# Swapping side chains in a minibinder against ribosomal protein uL23

Target, large ribosomal subunit protein uL23 from unclassified Gammaproteobacteria: MKKEKLLKILLAPHLSEKTAAISGQYVFQVAKSANKLDIKAAVEELFKVTVKAVNVINIKGANAIKMGRKTGRYASWKKAYVVLNAGQEIQLS

Starting minibinder, 77 residues: SKEREERLVALMKKHMKFSLDFQREMMKRGLLDDDGSMPQRFDPETGKLEMKAYGKSLEAQREFDEAKAKLRAKLEQ

In silico complex, binder last:
Amino acid sequence: MKKEKLLKILLAPHLSEKTAAISGQYVFQVAKSANKLDIKAAVEELFKVTVKAVNVINIKGANAIKMGRKTGRYASWKKAYVVLNAGQEIQLS
Amino acid sequence: SKEREERLVALMKKHMKFSLDFQREMMKRGLLDDDGSMPQRFDPETGKLEMKAYGKSLEAQREFDEAKAKLRAKLEQ
């Protein structure tokens, strides 16, 4: 698969305090049309790592609420949890 | 071409670093949820989704825009 197609799959990293404490696990916002195989190929080729597993979740848009009050609306998006093989890391910072 | 692809990959990595740094800064300022979710709003006047600071005060919006501009300038160095 050409790298340009792979770049369209990984849209943005997603910061999560829960996954930041787990080595070898990363969270990405991905194209809504991407399946697990697309995401695995993109991560492996772009970062030169070996992916153990990919789990995807569709996140529905929702009202943003703070202190019991509506403050905005979240757009829908697809979240991907990417687990690397042992000893693998993605250097993003 | 192969050279264009390499430049796009390098740009993607810089963009991802920018996005993580931006999310960390917004979290420090209380403008982002604990799981790193960023509030987004559909703007019917432009037809586009916009990232909005939690709270929507003019000061929160200025802080959000200021942090974004600062990090973007680092990206373009």

The binder's first helix lay across a largely hydrophobic site, running from target L7, L46 and F47 over L10, F28 and L92 to P13 and L15. A binder loop sat beside target H14 and E17. All structures and binding effects described here were computed, and none was measured.

Target residues are labelled as such, and all others belong to the binder. Swaps were carried forward only when they produced a new best design.

## 1. Q23R, D33S, Y54V

Q23 hydrogen-bonded to the backbone of target P13 and L15, while D33 and Y54 had no steady partners. The design underperformed the start in silico, and no reliable placement on the target emerged. Arginine may have been unable to reproduce the glutamine's bonds, although the other swaps could have contributed.

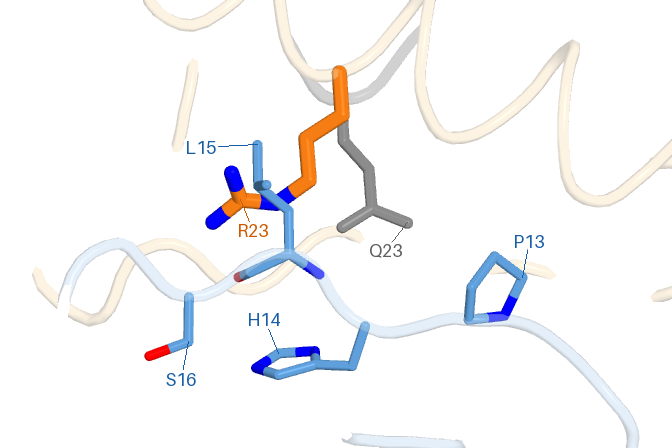
Q23R laid onto the earlier pose near target P13, H14, L15 and S16, with the old side chain gray, the new one orange and target residues blue. In every panel, a dashed line is a polar contact in that particular model; the discussion ignores those that don't recur across predictions.

## 2. P39N, L58P

Neither P39, in a strand, nor L58, in the second helix, made lasting contact with the target. This pair outperformed the start in silico and was carried forward.

N39 only grazed target Q29, A75 and W77, and P58 stayed out of the interface. However, Q40 now met target A12 and bonded to the backbone of target P13, while Q23 reached target H14. Removing a proline may have let the strand settle against the target, but the swaps were not tested separately.

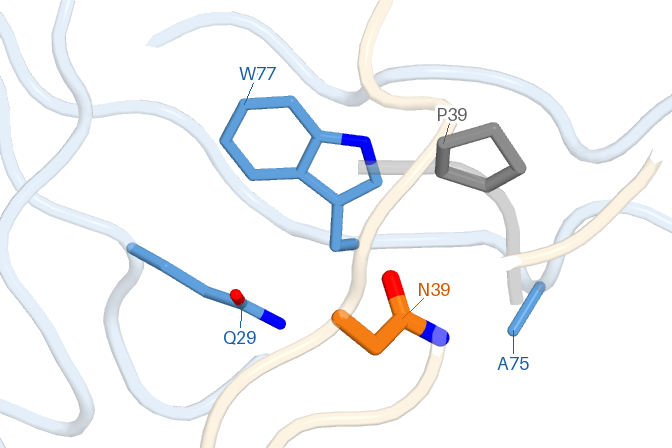
P39N near target Q29, A75 and W77, with the old binder laid onto the new pose.

## 3. S19R, D34E

S19, in the first helix, rested on target P13, and loop residue D34 skimmed target H14 through E17. In silico, the result underperformed the best design so far. Its placement was uncertain, but a long, charged arginine plausibly did not fit where a small serine had.

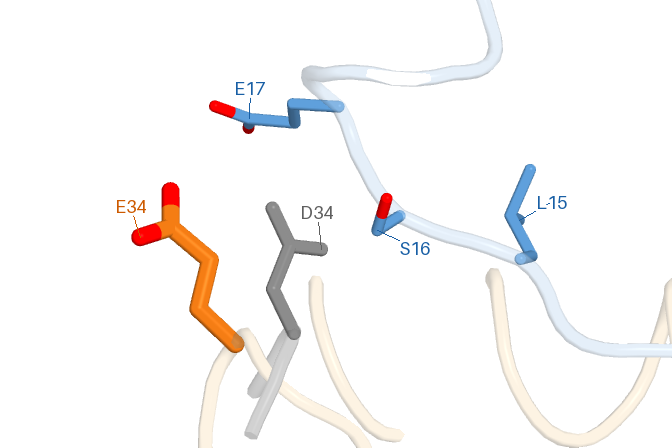
D34E beside target L15, S16 and E17.

## 4. M27H, D35Y, N39L

M27, in the first helix, lay against target L15 and E17. D35 grazed target Y74, and N39 grazed target Q29, A75 and W77. The design performed about level with the best so far.

H27 kept only target E17, while Y35 and L39 brushed target W77 and Q29, respectively. These positions seemed peripheral enough to accept different chemistry.

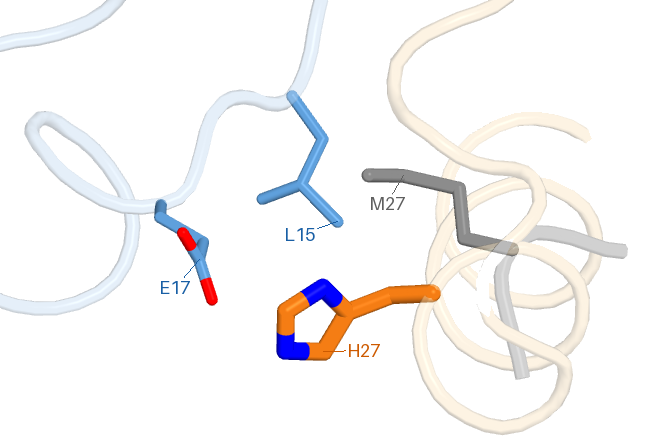
M27H beside target L15 and E17.

## 5. M27W, G36S, N39H

M27 touched target L15 and E17, loop residue G36 brushed target H14 and W77, and N39 sat loosely by target Q29, A75 and W77. Computed performance hardly changed.

W27 kept both partners, S36 had no steady contact, and H39 leaned on target A75. There was apparently room for a large ring at position 27, with no evident reward for it.

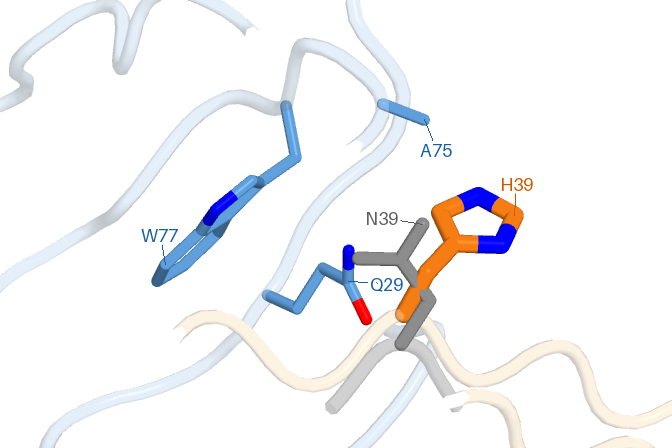
N39H near target Q29, A75 and W77.

## 6. Q23I, Q40V, P44I

Q23 bonded to the backbone of target P13 and L15. Q40 touched target A12 and bonded to target P13 and Q29, and loop residue P44 rested on target L7 and K8. Together, the swaps underperformed in silico, leaving no dependable model of the complex.

Isoleucine and valine side chains cannot hydrogen-bond, so losing both glutamine amides was a likely cause. P44I could also have reshaped its loop.

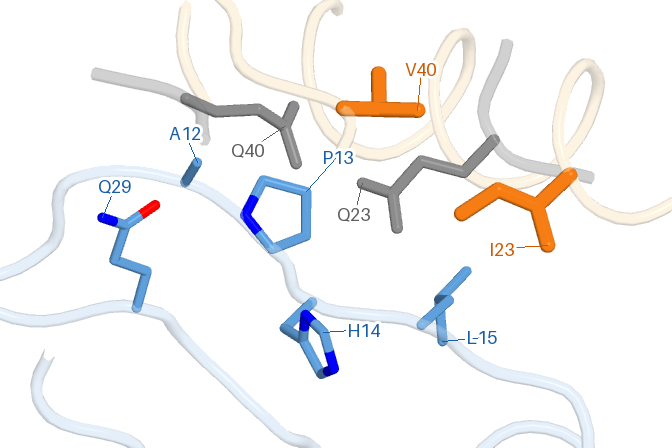
Q23I and Q40V with target A12, P13, H14, L15 and Q29.

## 7. E5Q, K17Q, N39Q

On the first helix, E5 touched target K3, and K17 touched target L92 and S93. N39 had its faint contacts with target Q29, A75 and W77. This design roughly matched the best so far in silico.

Q5 and Q17 kept those partners, Q5 added target E4, and Q39 bonded to the backbone of target A75. D35 gained a salt bridge to target K79, but Q40 and F42 lost bonds to target P13 and L11, respectively. Gains and losses may have cancelled.

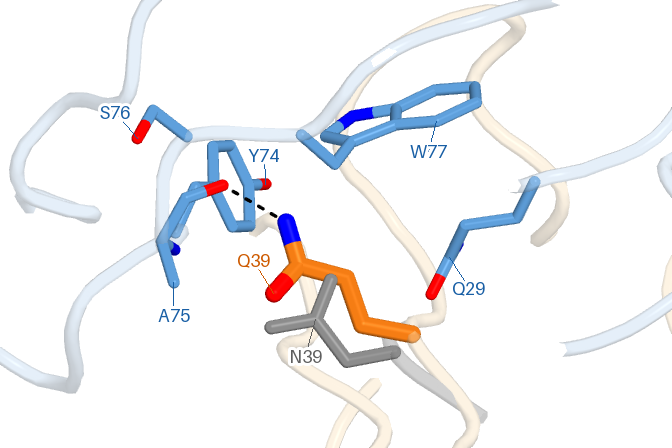
N39Q among target Q29, Y74, A75, S76 and W77.

## 8. D34E, N39D

D34 skimmed target H14 through E17, and N39 skimmed target Q29, A75 and W77. The computed outcome was close to a tie.

E34 brushed target E17, and D39 met target Y74 and bonded to the backbone of target A75, while Q40 lost its bond to target Q29. Since D34E was tolerated here, S19R became the likelier culprit in design 3.

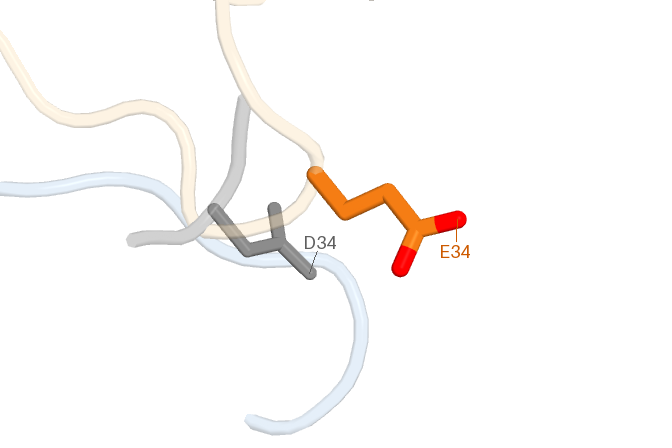
D34E with the old binder laid onto the new pose and no target residue close enough to draw.

## 9. S37D

Loop residue S37 lay against target Y74. Swapping it made little difference in silico. D37 kept that contact, and D34 and N39 gained bonds to the backbone of target E17 and A75, respectively. Such bonds compete with water, which may explain why they added so little.

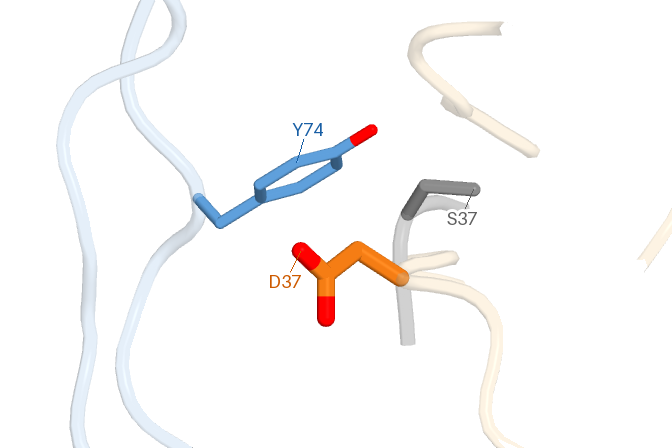
S37D against target Y74.

## 10. S37A, Y54R, G55L

S37 touched target Y74. In a later loop, Y54 lay on target R73 and Y74, and G55 grazed target A64, T71 and Y74. The design came out about even with the best so far.

A37 and L55 had no steady partners, and R54 kept only target Y74. New polar contacts from D34 to target S16 and E17, and from D35 to target K79, may have offset the lost packing.

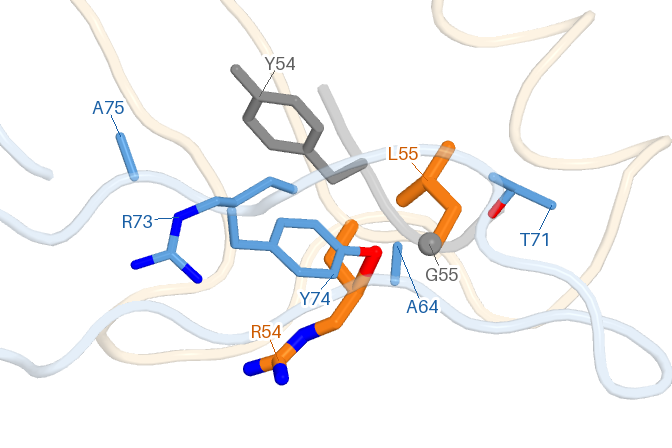
Y54R and G55L near target A64, T71, R73, Y74 and A75.

## 11. H15F

H15 sat in the first helix without a steady target contact. This single swap outperformed the best design so far by a large margin in silico and was kept.

F15 settled on target A12 and P13, nonpolar residues well suited to a phenyl ring, which is also cheaper to take out of water than histidine. Covering that patch probably drove the gain, even though M12 lost contact with target L46 and F47.

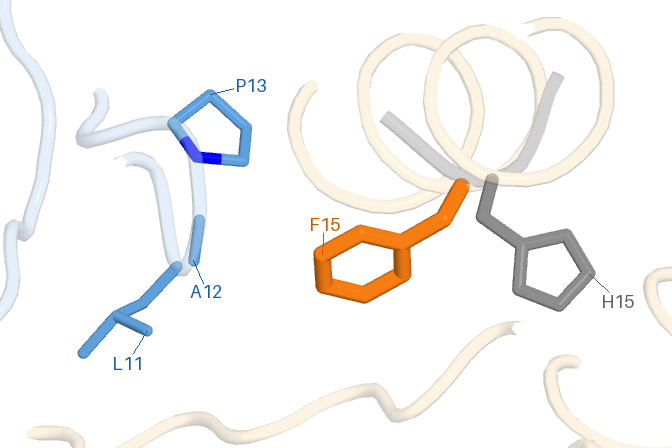
H15F beside target L11, A12 and P13.

## 12. V9I, K68Y

V9, in the first helix, touched target K3 and L46, while K68, in the second, had no lasting partner. The pair outperformed design 11 in silico, and both swaps were carried forward.

I9 retained those contacts and added target L7, suggesting that its extra carbon filled a hydrophobic gap. Elsewhere, M27 met target S16 and E17, and D33 formed a salt bridge with target K66. Y68 stayed off the target, though an indirect contribution remained possible.

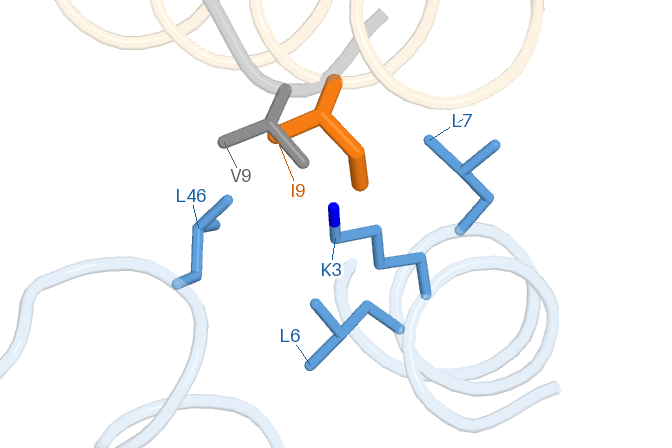
V9I among target K3, L6, L7 and L46.

## 13. S19V, D35L, G36N

S19 rested on target P13, the backbone of D35 bonded to target H14, and G36 brushed target H14, L15 and S16. In silico, this combination underperformed badly.

V19 still touched target P13, but F15 no longer did. L35 lost its hold on the target, and N36 met target Y74. The branched valine may have crowded F15, one helical turn away, or the loop swaps may have disturbed the fit.

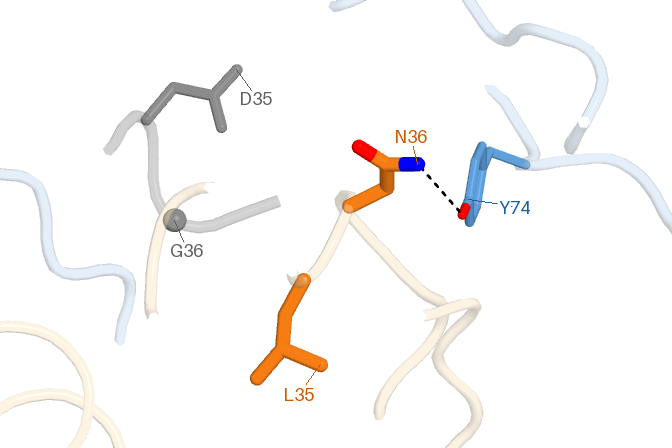
G36N and D35L with target Y74, the old binder laid onto the new pose.

## 14. G36N

G36, lightly touching target H14, L15 and S16, was now swapped alone. The design underperformed in silico, though less severely than design 13.

N36 merely grazed target H14. D34 exchanged its backbone-to-backbone bond with target E17 for a side-chain bond, D33 lost target K66, and M27 lost target S16. Asparagine seemed to rearrange the loop here without earning a firm contact of its own.

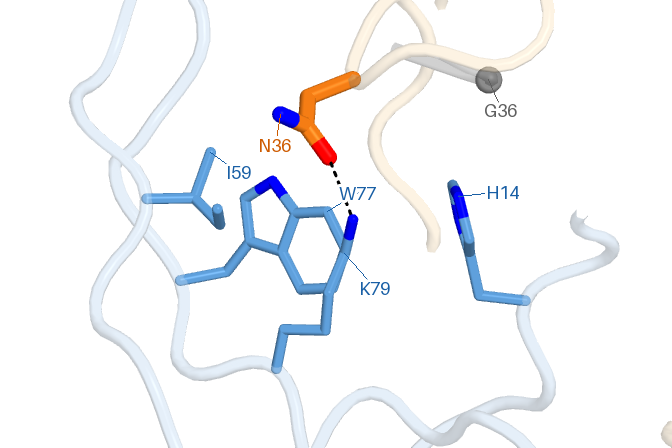
G36N near target H14, I59, W77 and K79, with the old binder laid onto the new pose.

## 15. L8F, G36Y, S37D

L8, in the first helix, lay on target L7. G36 skimmed target H14 through S16, and S37 touched target Y74. The result greatly underperformed the best design so far in silico.

The binder shifted. F8 reached target L7 and K8, but Y36 and D37 made only glancing contacts, M12 lost target L7, and K13 lost its bond to target L46. S37D had been neutral earlier, so the added bulk of one or both rings was the likelier problem.

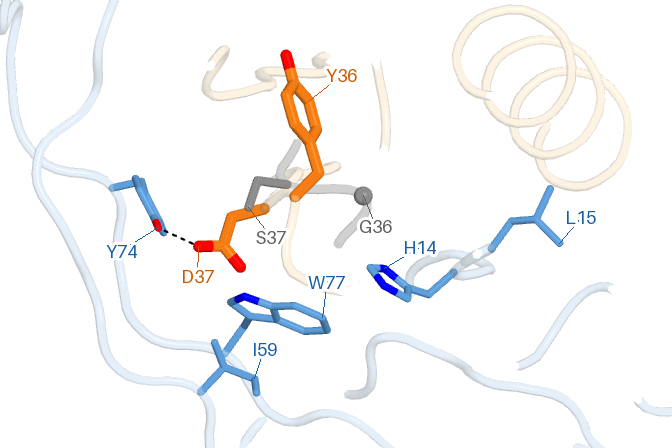
S37D and G36Y with target H14, L15, I59, Y74 and W77.

## 16. R4H, G36N, G55L

R4, in the first helix, had no steady partner by this stage. G36 brushed target H14 through S16, and G55 brushed target K66. These swaps outperformed design 12 in silico, and all three were kept.

N36 now rested firmly on target H14, while H4 stayed off the target and L55 still only grazed target K66. The surrounding gains and losses matched those in design 14, so the contacts did little to explain the reversal. The value of G36N apparently depended on its companions, or they outweighed its cost.

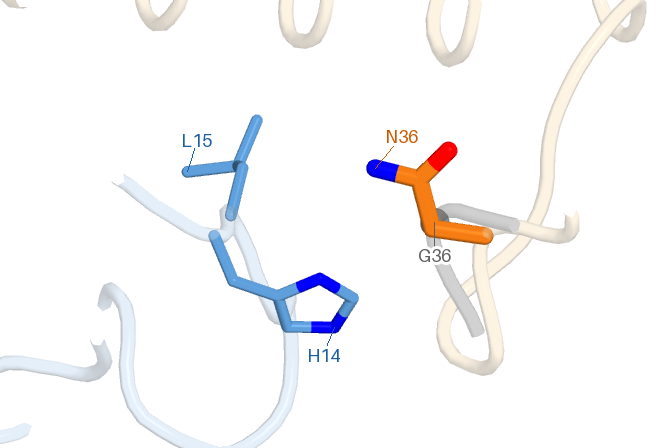
G36N beside target H14 and L15.

## 17. K13M, N36Y

K13, in the first helix, lay along target L46 and F47 and bonded to the backbone of target L46. N36 rested on target H14. The design underperformed by a wide margin in silico.

M13 preserved the packing but could not donate the hydrogen bond. Y36 gained bonds to target H14 and L15, yet the binder shifted and F15 left target A12 and P13. Either losing the lysine anchor or accommodating tyrosine could have pulled the helix off that patch.

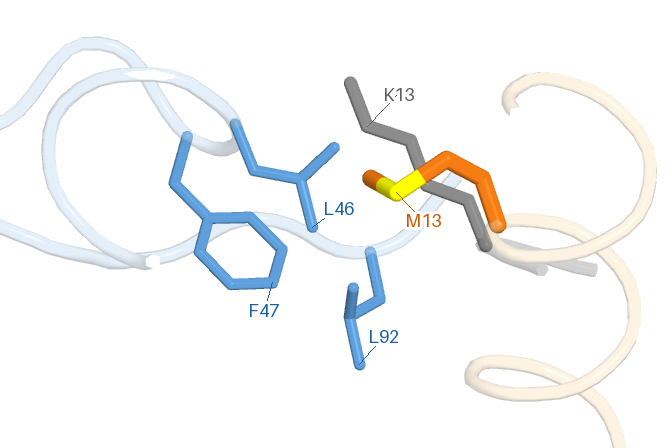
K13M near target L46, F47 and L92.

## 18. L20P, Q23A, M27H

L20 covered target P13 and L15, Q23 bonded to their backbone, and M27 touched target L15 and E17. In silico, the design heavily underperformed the best so far.

The binder moved, leaving P20 on target A20, A23 on target S16 and H27 on target E17, while K13 lost target L46. Proline probably distorted the helix, and alanine could not replace the glutamine's bonds. M27H, tolerated in design 4, was the least suspect.

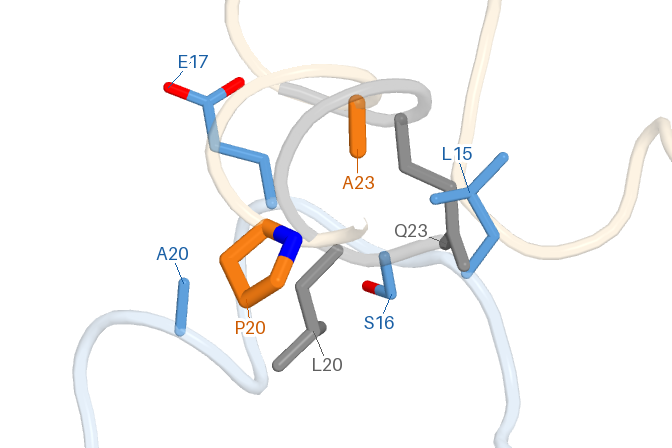
L20P and Q23A near target L15, S16, E17 and A20, with the old binder laid onto the new pose.

## What this target wants from a binder

Design 16 was the overall best and far outperformed the start in silico. It carried R4H, V9I, H15F, G36N, P39N, G55L, L58P and K68Y, and its interface was confidently predicted.

Final sequence: SKEHEERLIALMKKFMKFSLDFQREMMKRGLLDDDNSMNQRFDPETGKLEMKAYLKSPEAQREFDEAYAKLRAKLEQ

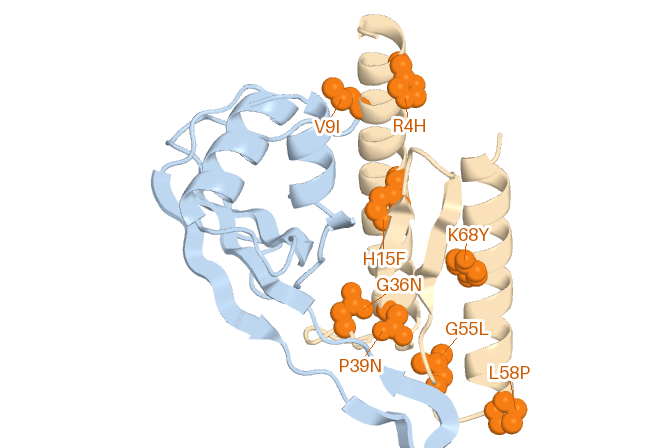
The final complex, with the target pale blue, the binder pale orange and side chains that differ from the start as orange spheres.

The predictions favored an unbroken helix with a hydrophobic face: L8, I9 and M12 around target L7 and L46, M16 against target L10, P13, F28 and L92, and L20 over target P13 and L15. The clearest single gain came from phenylalanine at position 15, covering target A12 and P13.

They also favored polar side chains that bonded to the target's backbone: K13 to target L46, Q23 to target P13 and L15, and Q40 to target P13. Every design that replaced one underperformed, though always alongside other swaps. S37, N39 and Y54 formed a more tolerant patch around target Y74, and position 27 also accepted varied side chains.

The modelled results argued against proline within the contact helix, anything larger than serine at position 19, and tyrosine at position 36, all inferred from combined swaps. Asparagine at 36 was favored only together with R4H and G55L, so that loop is best judged in the context of the whole binder.